# Editing a nanobody against a bacterial HMA domain-containing protein

Target, an HMA domain-containing protein: MKTTVKIEGMSCDGCRRGAEGALKRVPGVVSVEVSLEKGEARVEYDEKKAALSDLKAAVAAAGFRAA

Starting nanobody, numbered sequentially along the chain: QVQLVESGGGLVQAGGSLRLSCAASGNISSNYFMGWYRQTPGSQRELVATILMSRDSSAGNTNYVDSVKGRFTISGDNAKNTVYLQMSSLKPEDTAVYYCNLAAFNRRLAEWEDYWGQGTQVTVSS

The two are predicted to dock like this:
Amino acid sequence: MKTTVKIEGMSCDGCRRGAEGALKRVPGVVSVEVSLEKGEARVEYDEKKAALSDLKAAVAAAGFRAA
Amino acid sequence: QVQLVESGGGLVQAGGSLRLSCAASGNISSNYFMGWYRQTPGSQRELVATILMSRDSSAGNTNYVDSVKGRFTISGDNAKNTVYLQMSSLKPEDTAVYYCNLAAFNRRLAEWEDYWGQGTQVTVSS
Repeated sequence: MKTTVKIEGMSCDGCRRGAEGALKRVPGVVSVEVSLEKGEARVEYDEKKAALSDLKAAVAAAGFRAA
Repeated sequence: QVQLVESGGGLVQAGGSLRLSCAASGNISSNYFMGWYRQTPGSQRELVATILMSRDSSAGNTNYVDSVKGRFTISGDNAKNTVYLQMSSLKPEDTAVYYCNLAAFNRRLAEWEDYWGQGTQVTVSS
């Protein structure tokens, strides 16, 4: 399954890497592409292993706000 | 540096229970994930459960792999930087080496830092 997660507070490439690393830690995530300019992450994941709420919680652990 | 020490593994019959503990020490940031992974020979290390550890957190944000949902519970003691995994209704398929993980985002370096324990064997006999 593919989804887009909006991420607030992401202002630099280090922030982008932080969000990317957090999302990749979620079980079932296949791929992650974080856009600093759009303030979002495009995530491909196995919906049998992960939910959208897991992705949002991961973003919060990196210090950002997920929509 | 962060050091992780796991304990609580062992041999148990199917249907039984075990409780794993992992204590973290060293220079630990204010916000971090702790969790448990497991690995069988010839396979990649797989996530079992994670918990958000924070000084300000009242309830940890927890995630579980589907195969353990309802059987395993992860919990944390923030004062001791210790995470626990309560394993119930164990199955032979749960047999693996269980590794404790601590992951923290280093804001200065803009990098995630991962720390791993030495592993503890869990063996579930039928």

The structures and effects described here are computed predictions, unverified by measurement.

## Candidate 1

Problem: In what direction, if any, would F to D at position 33, L to Y at 52 and F to L at 105 move predicted binding?

Solution: Downward, so the starting design remains the incumbent. Its F33 (CDR1) and L52 (CDR2) rest on target A61, and its F105 (CDR3) on target G18. The candidate has no reliable pose. A charged aspartate may suit that nonpolar surface poorly, though no edit is tested alone.

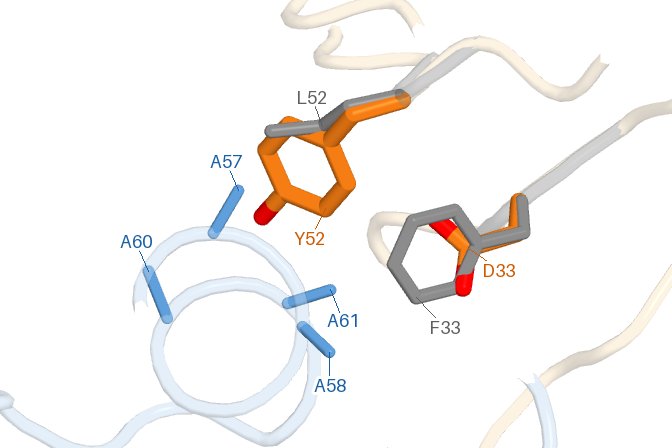
F to D at 33 and L to Y at 52, overlaid on the earlier pose near target A57, A58 and A61, with old side chains gray, new ones orange and target residues blue. Throughout, dashed lines are the polar contacts of just the one model drawn; the description keeps to bonds found in a majority of the models.

## Candidate 2

Problem: Are F to I at position 33, F to H at 105 and W to H at 112 a predicted upgrade?

Solution: No, a downgrade, with an uncertain pose. The incumbent's W112, in CDR3, covers target G18, G21, A22, R25 and A62 and hydrogen-bonds to the G18 backbone. Glycines and alanines leave room for a broad ring, which the smaller, more polar histidine probably cannot replace.

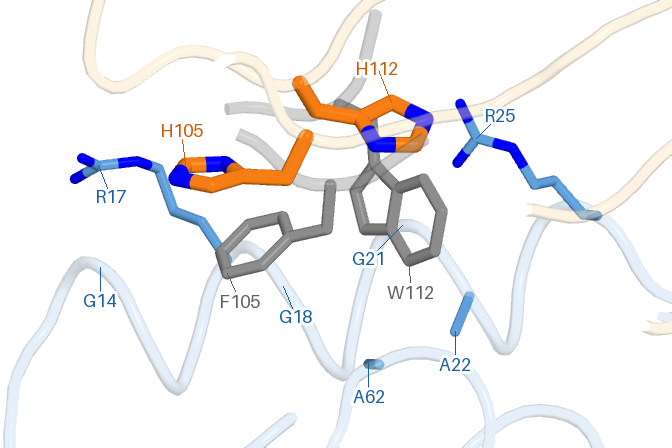
W to H at 112 and F to H at 105, overlaid on the earlier pose near target G18, G21 and A22.

## Candidate 3

Problem: Suppose F to Y at position 33 and D to W at 114 were present. Would the modelled binder be poorer?

Solution: Yes, poorer, and it cannot be placed with confidence. The incumbent's D114, in CDR3, forms a salt bridge with target R25, which uncharged tryptophan cannot do. The added hydroxyl at 33 may also matter.

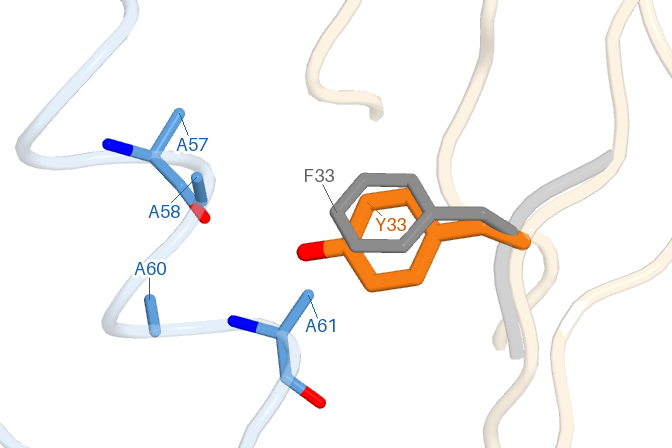
F to Y at 33, overlaid on the earlier pose near target A58 and A61.

## Candidate 4

Problem: Would one anticipate weaker predicted binding with F to Y at position 105 and A to G at 110?

Solution: No, comparable binding is predicted, and the incumbent stays. Its F105 and A110, both in CDR3, lie against target G18 and G14. Keeping a ring and dropping a methyl are modest changes, but the new pose is too uncertain to explain the tie.

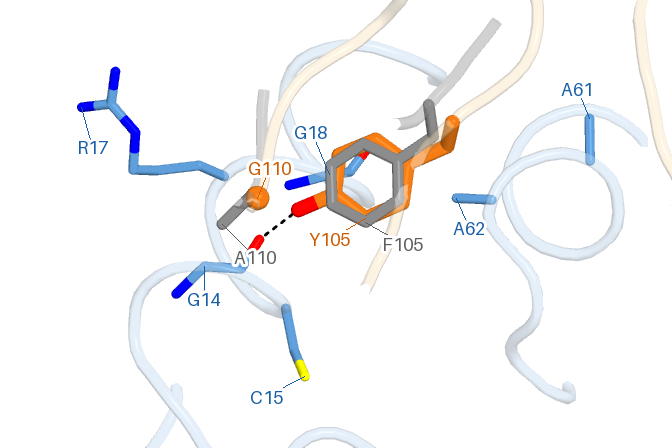
F to Y at 105 and A to G at 110, near target G14 and G18.

## Candidate 5

Problem: Which way would L to A at position 52 and A to S at 110 move predicted binding?

Solution: Downward, and no dependable pose emerges. Alanine shortens the side chain that reaches target A61, while serine adds polarity beside target G14. Reduced nonpolar packing is a plausible cause.

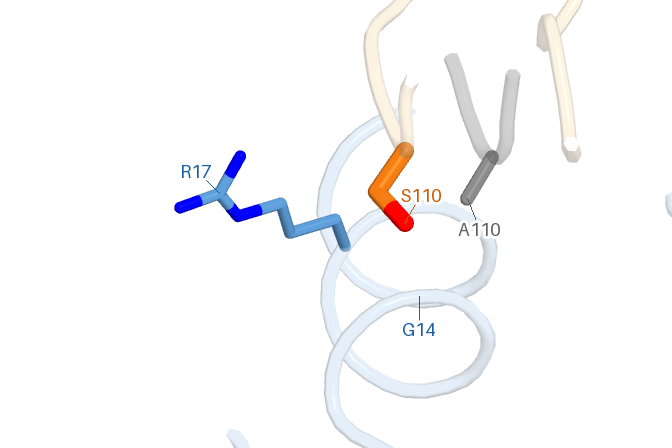
A to S at 110, near target G14 and R17.

## Candidate 6

Problem: Are F to M at position 33, M to R at 53 and A to F at 110 a predicted upgrade?

Solution: Yes, an upgrade, and all three carry into the new incumbent. Where binder F33 meets only target A61, flexible M33 also reaches A22, R25 and A58. Binder F110 adds target C12 to the G14 contact, while R53, in CDR2, merely grazes target A61, where M53 has no steady contact.

Binder L52 and S54 gain target A58 and A60 respectively, and W112 loses its packing on target G18 but keeps the hydrogen bond. Broader nonpolar coverage probably accounts for the shared gain.

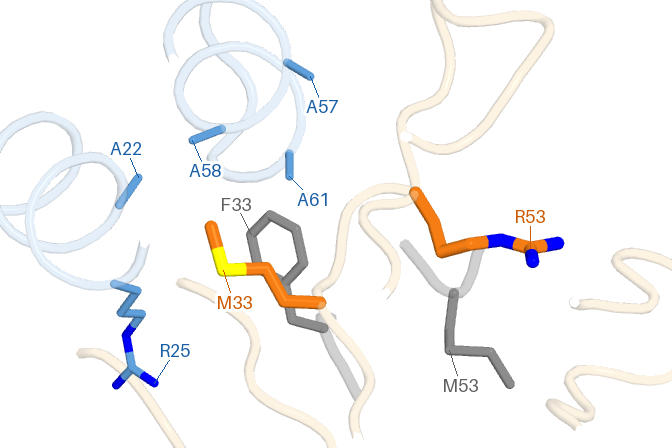
F to M at 33 and M to R at 53, near target A22, R25, A58 and A61.

## Candidate 7

Problem: Suppose Y to I at position 32, M to E at 33 and W to Y at 112 were present. Would predicted binding suffer?

Solution: Yes, greatly, and the pose becomes unreliable. Binder Y32 only brushes target A61, but M33 and W112 both pack extensively. Putting a charge among the target's alanines and shrinking the ring could each be costly.

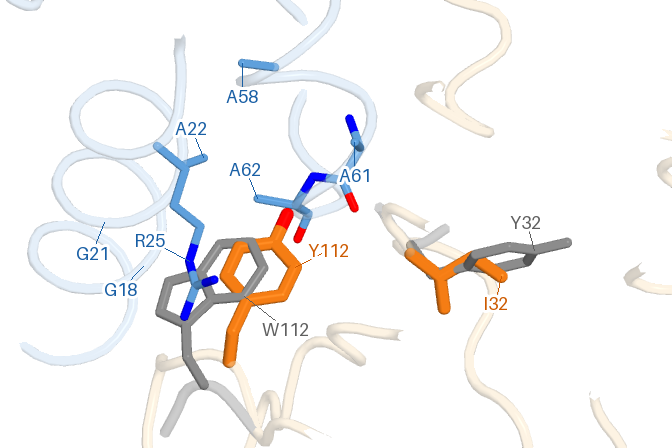
W to Y at 112 and Y to I at 32, overlaid on the earlier pose near target G18, A22 and A61.

## Candidate 8

Problem: Would one anticipate weaker modelled binding with L to F at position 52 and R to Y at 107?

Solution: No, far better binding is predicted, and this becomes the incumbent. Binder F52 keeps leucine's contacts with target A57 and A58 and extends to V26, suggesting that the ring fills a nonpolar space better.

In CDR3, Y107 retains arginine's hydrogen bond to the target G63 backbone and adds one to the A62 backbone, but gives up packing on target F64. Binder N61 loses a hydrogen bond to the target S53 backbone. Neither edit can claim the gain alone.

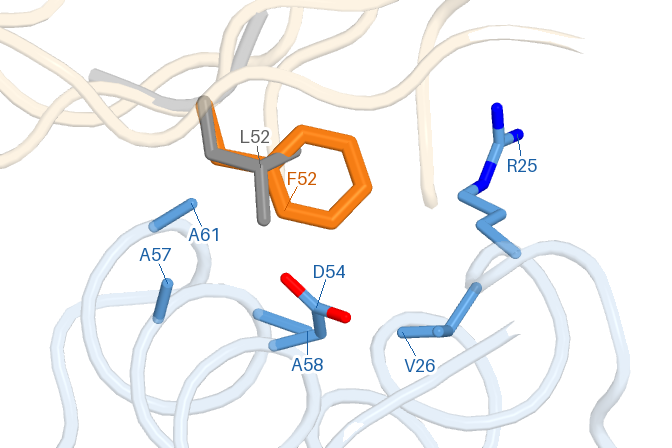
L to F at 52, near target V26, A57 and A58.

## Candidate 9

Problem: In what direction would N to D at position 31 and D to N at 114 move predicted binding?

Solution: Sharply downward, with no trustworthy pose. Binder N31, in CDR1, sits against target A61 and G63, which offer aspartate no positive partner. Meanwhile, neutral N114 cannot form the salt bridge to target R25. Either change of charge could be responsible.

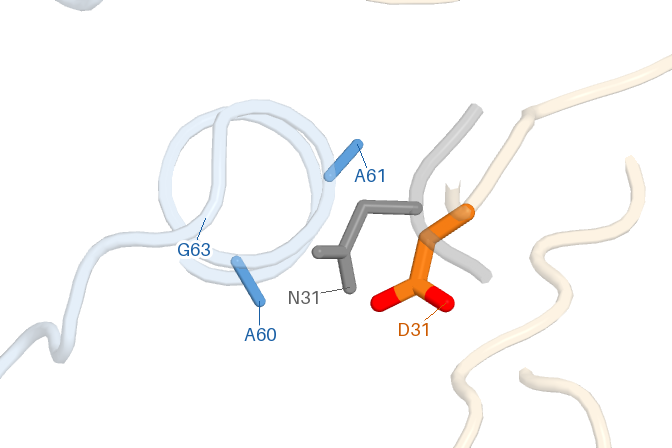
N to D at 31, near target A60, A61 and G63.

## Candidate 10

Problem: Are Y to N at position 32, Y to R at 107 and F to G at 110 a predicted upgrade?

Solution: No, more of a sidegrade, so the incumbent stays. Binder N32 turns a glancing contact with target A61 into a hydrogen bond between backbones. R107 bonds to the target's G9 and G63 backbones instead of A62 and G63, and packs on its F64. G110 trades packing on target C12 and G14 for a backbone hydrogen bond to target R17.

Binder F105 gains target A62 and F64, and W112 regains packing on target G18, but binder N63 loses hydrogen bonds to target K49 and D54. Gains and losses appear to cancel.

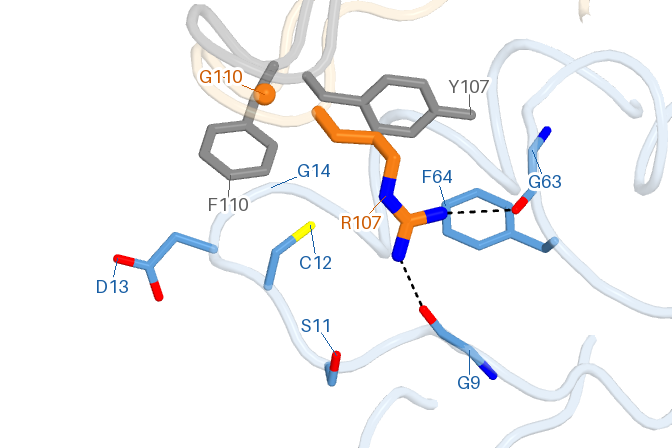
Y to R at 107 and F to G at 110, near target G9, C12, G14 and F64.

## Candidate 11

Problem: Suppose F to I at position 52 and S to Q at 54 were present. Would the modelled binder be poorer?

Solution: Yes, much poorer. Binder I52 keeps target A57 and A58 but misses V26, as leucine does. The longer Q54 leaves target A60 and only skims A57, and binder N31 loses target G63. The fit seems to favor a ring at 52 together with a small residue at 54.

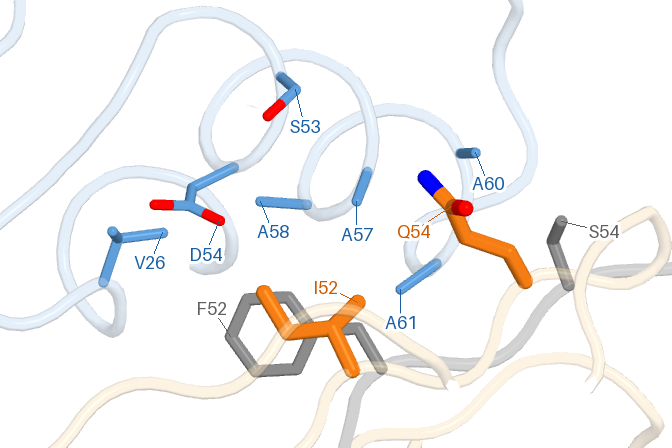
F to I at 52 and S to Q at 54, near target V26, A57, A58 and A60.

## Candidate 12

Problem: Would one anticipate weaker predicted binding with R to L at position 53, Y to R at 107 and F to A at 110?

Solution: Yes, the predicted binding is far weaker, and the pose is doubtful. Alanine removes the ring covering target C12 and G14. Yet candidate 10 tolerates losing that ring alongside R107, and binder R53 hardly meets the target, so the contacts leave this drop unexplained.

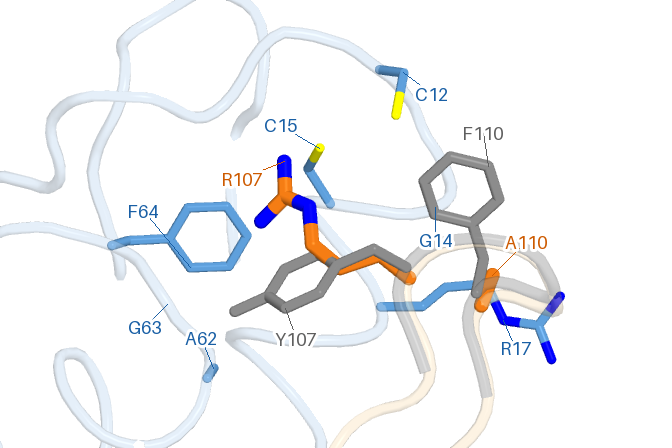
Y to R at 107 and F to A at 110, near target C12, G14 and G63.

## Candidate 13

Problem: Which way would F to Y at position 105 and F to T at 110 move predicted binding?

Solution: Steeply downward, without a credible pose. Both edits add hydroxyls where phenylalanines cover target C12, G14 and G18. Binder Y105 is tolerated in candidate 4, so T110 or the pairing may be the cause.

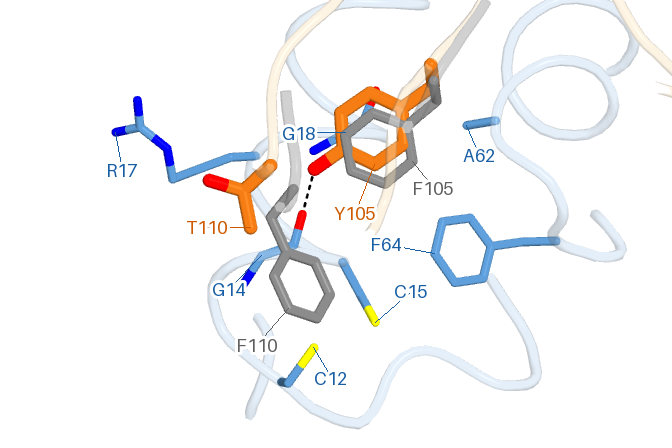
F to Y at 105 and F to T at 110, near target C12, G14 and G18.

## Candidate 14

Problem: Are D to Q at position 56 and S to Y at 57 a predicted upgrade?

Solution: Yes, an upgrade, and both join the incumbent. Neither original CDR2 residue touches the target steadily. Binder Q56 now packs on target A60 and hydrogen-bonds to the A66 backbone, while Y57 lies across target K56, A57 and A60. The longer side chains appear to extend the interface along this helix.

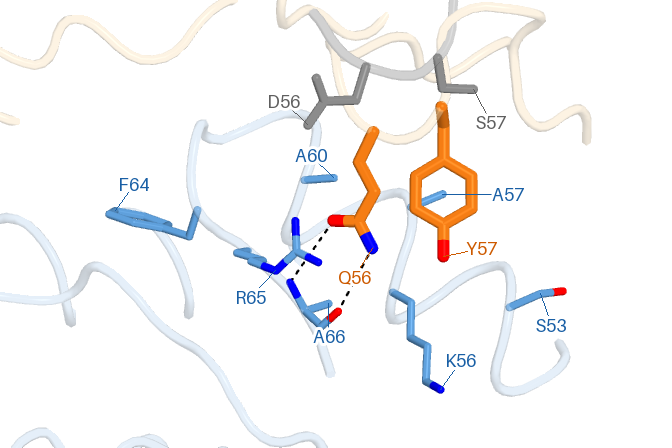
D to Q at 56 and S to Y at 57, near target K56, A57, A60 and A66.

## Candidate 15

Problem: Suppose M to I at position 33 and F to A at 105 were present. Would predicted binding suffer?

Solution: Yes, severely, and the placement is unclear. Branched isoleucine may lack methionine's reach across target A22, R25, A58 and A61, and alanine removes the ring over target G18.

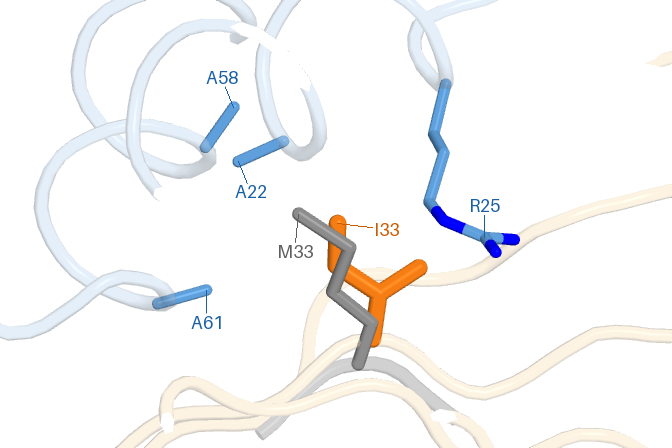
M to I at 33, near target A22, R25, A58 and A61.

## Candidate 16

Problem: Would one anticipate weaker computed binding with Y to Q at position 32 and Y to L at 57?

Solution: Yes, the computed binding is much weaker. Binder Q32 grazes target A61 just as tyrosine does, but L57 loses steady contact with target K56, A57 and A60. Binder Q56 also loses its packing and hydrogen bond, suggesting that the ring at 57 helps hold its neighbor in place.

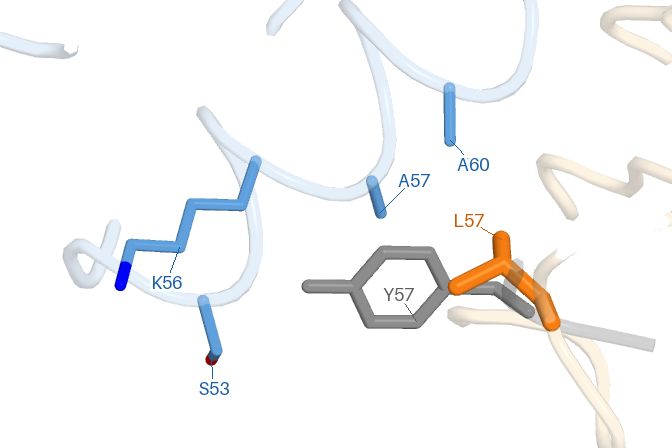
Y to L at 57, near target K56, A57 and A60.

## Candidate 17

Problem: In what direction would S to W at position 54 and D to W at 114 move predicted binding?

Solution: Far downward, with no convincing pose. Tryptophan may crowd the spot where binder S54 meets target A60, and W114 forfeits the salt bridge to target R25.

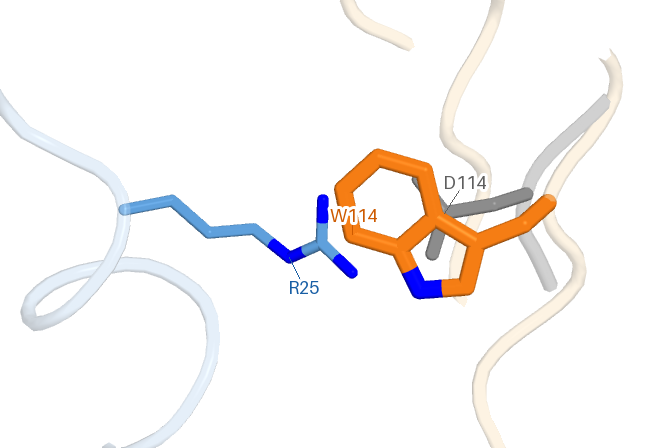
D to W at 114, overlaid on the earlier pose near target R25.

## Candidate 18

Problem: Are Y to I at position 32 and F to Q at 52 a predicted upgrade?

Solution: No, a large downgrade, with an unsettled pose. Polar glutamine probably suits target V26, A57 and A58 less well than phenylalanine. Binder Y32 makes little contact, but I32 also appears in candidate 7 and may contribute.

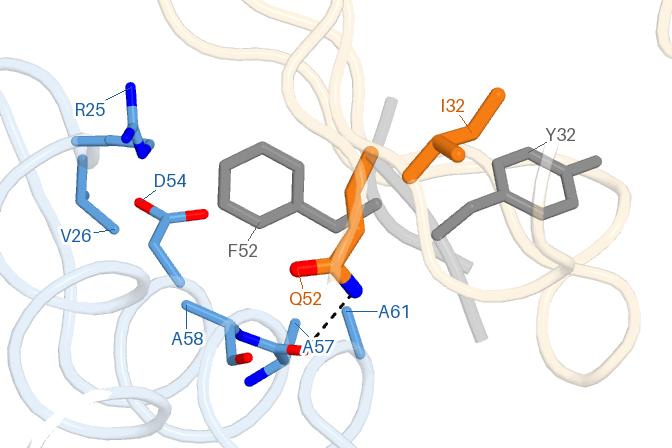
F to Q at 52 and Y to I at 32, near target V26, A57 and A58.

## What the target wants

The best design is candidate 14, which also carries the edits of candidates 6 and 8. Its modelled interface is confident, and its predicted binding is far better than the start's.

Final sequence: QVQLVESGGGLVQAGGSLRLSCAASGNISSNYMMGWYRQTPGSQRELVATIFRSRQYSAGNTNYVDSVKGRFTISGDNAKNTVYLQMSSLKPEDTAVYYCNLAAFNYRLFEWEDYWGQGTQVTVSS

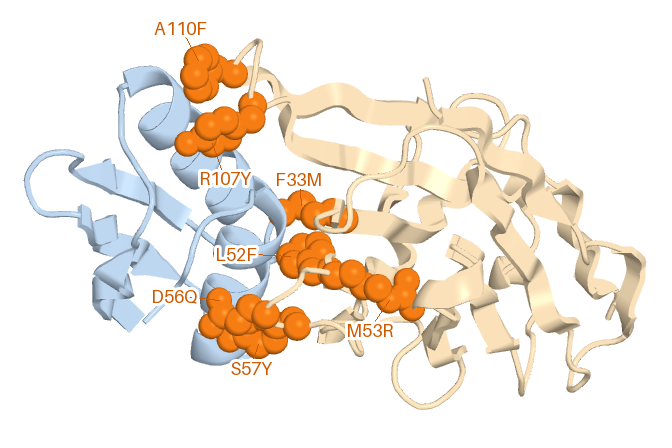
The final complex, with the target pale blue, the binder pale orange and side chains that differ from the start as orange spheres.

The predictions favor broad, largely nonpolar side chains over the target's glycine- and alanine-rich helices. On the binder, that means flexible M33, F52 reaching target V26, Y57 along target K56, A57 and A60, and F105 and W112 around target G18. Binder F110 covers target C12 and G14, although glycine can substitute in one combination.

The favored polar contacts are binder D114 with target R25, Q56 with the target A66 backbone, and framework N63 with target K49 and D54. Binder N31, L47, S54 and N61 complete the packing, while R53 and Y107 are carried along without a clear contact in the final model.

Because the edits come in groups, the cautions are inferences. The predictions favor avoiding negative charge at binder positions 31 and 33, bulk at 54, smaller side chains at 52, 57 and 112, and loss of the negative charge at 114.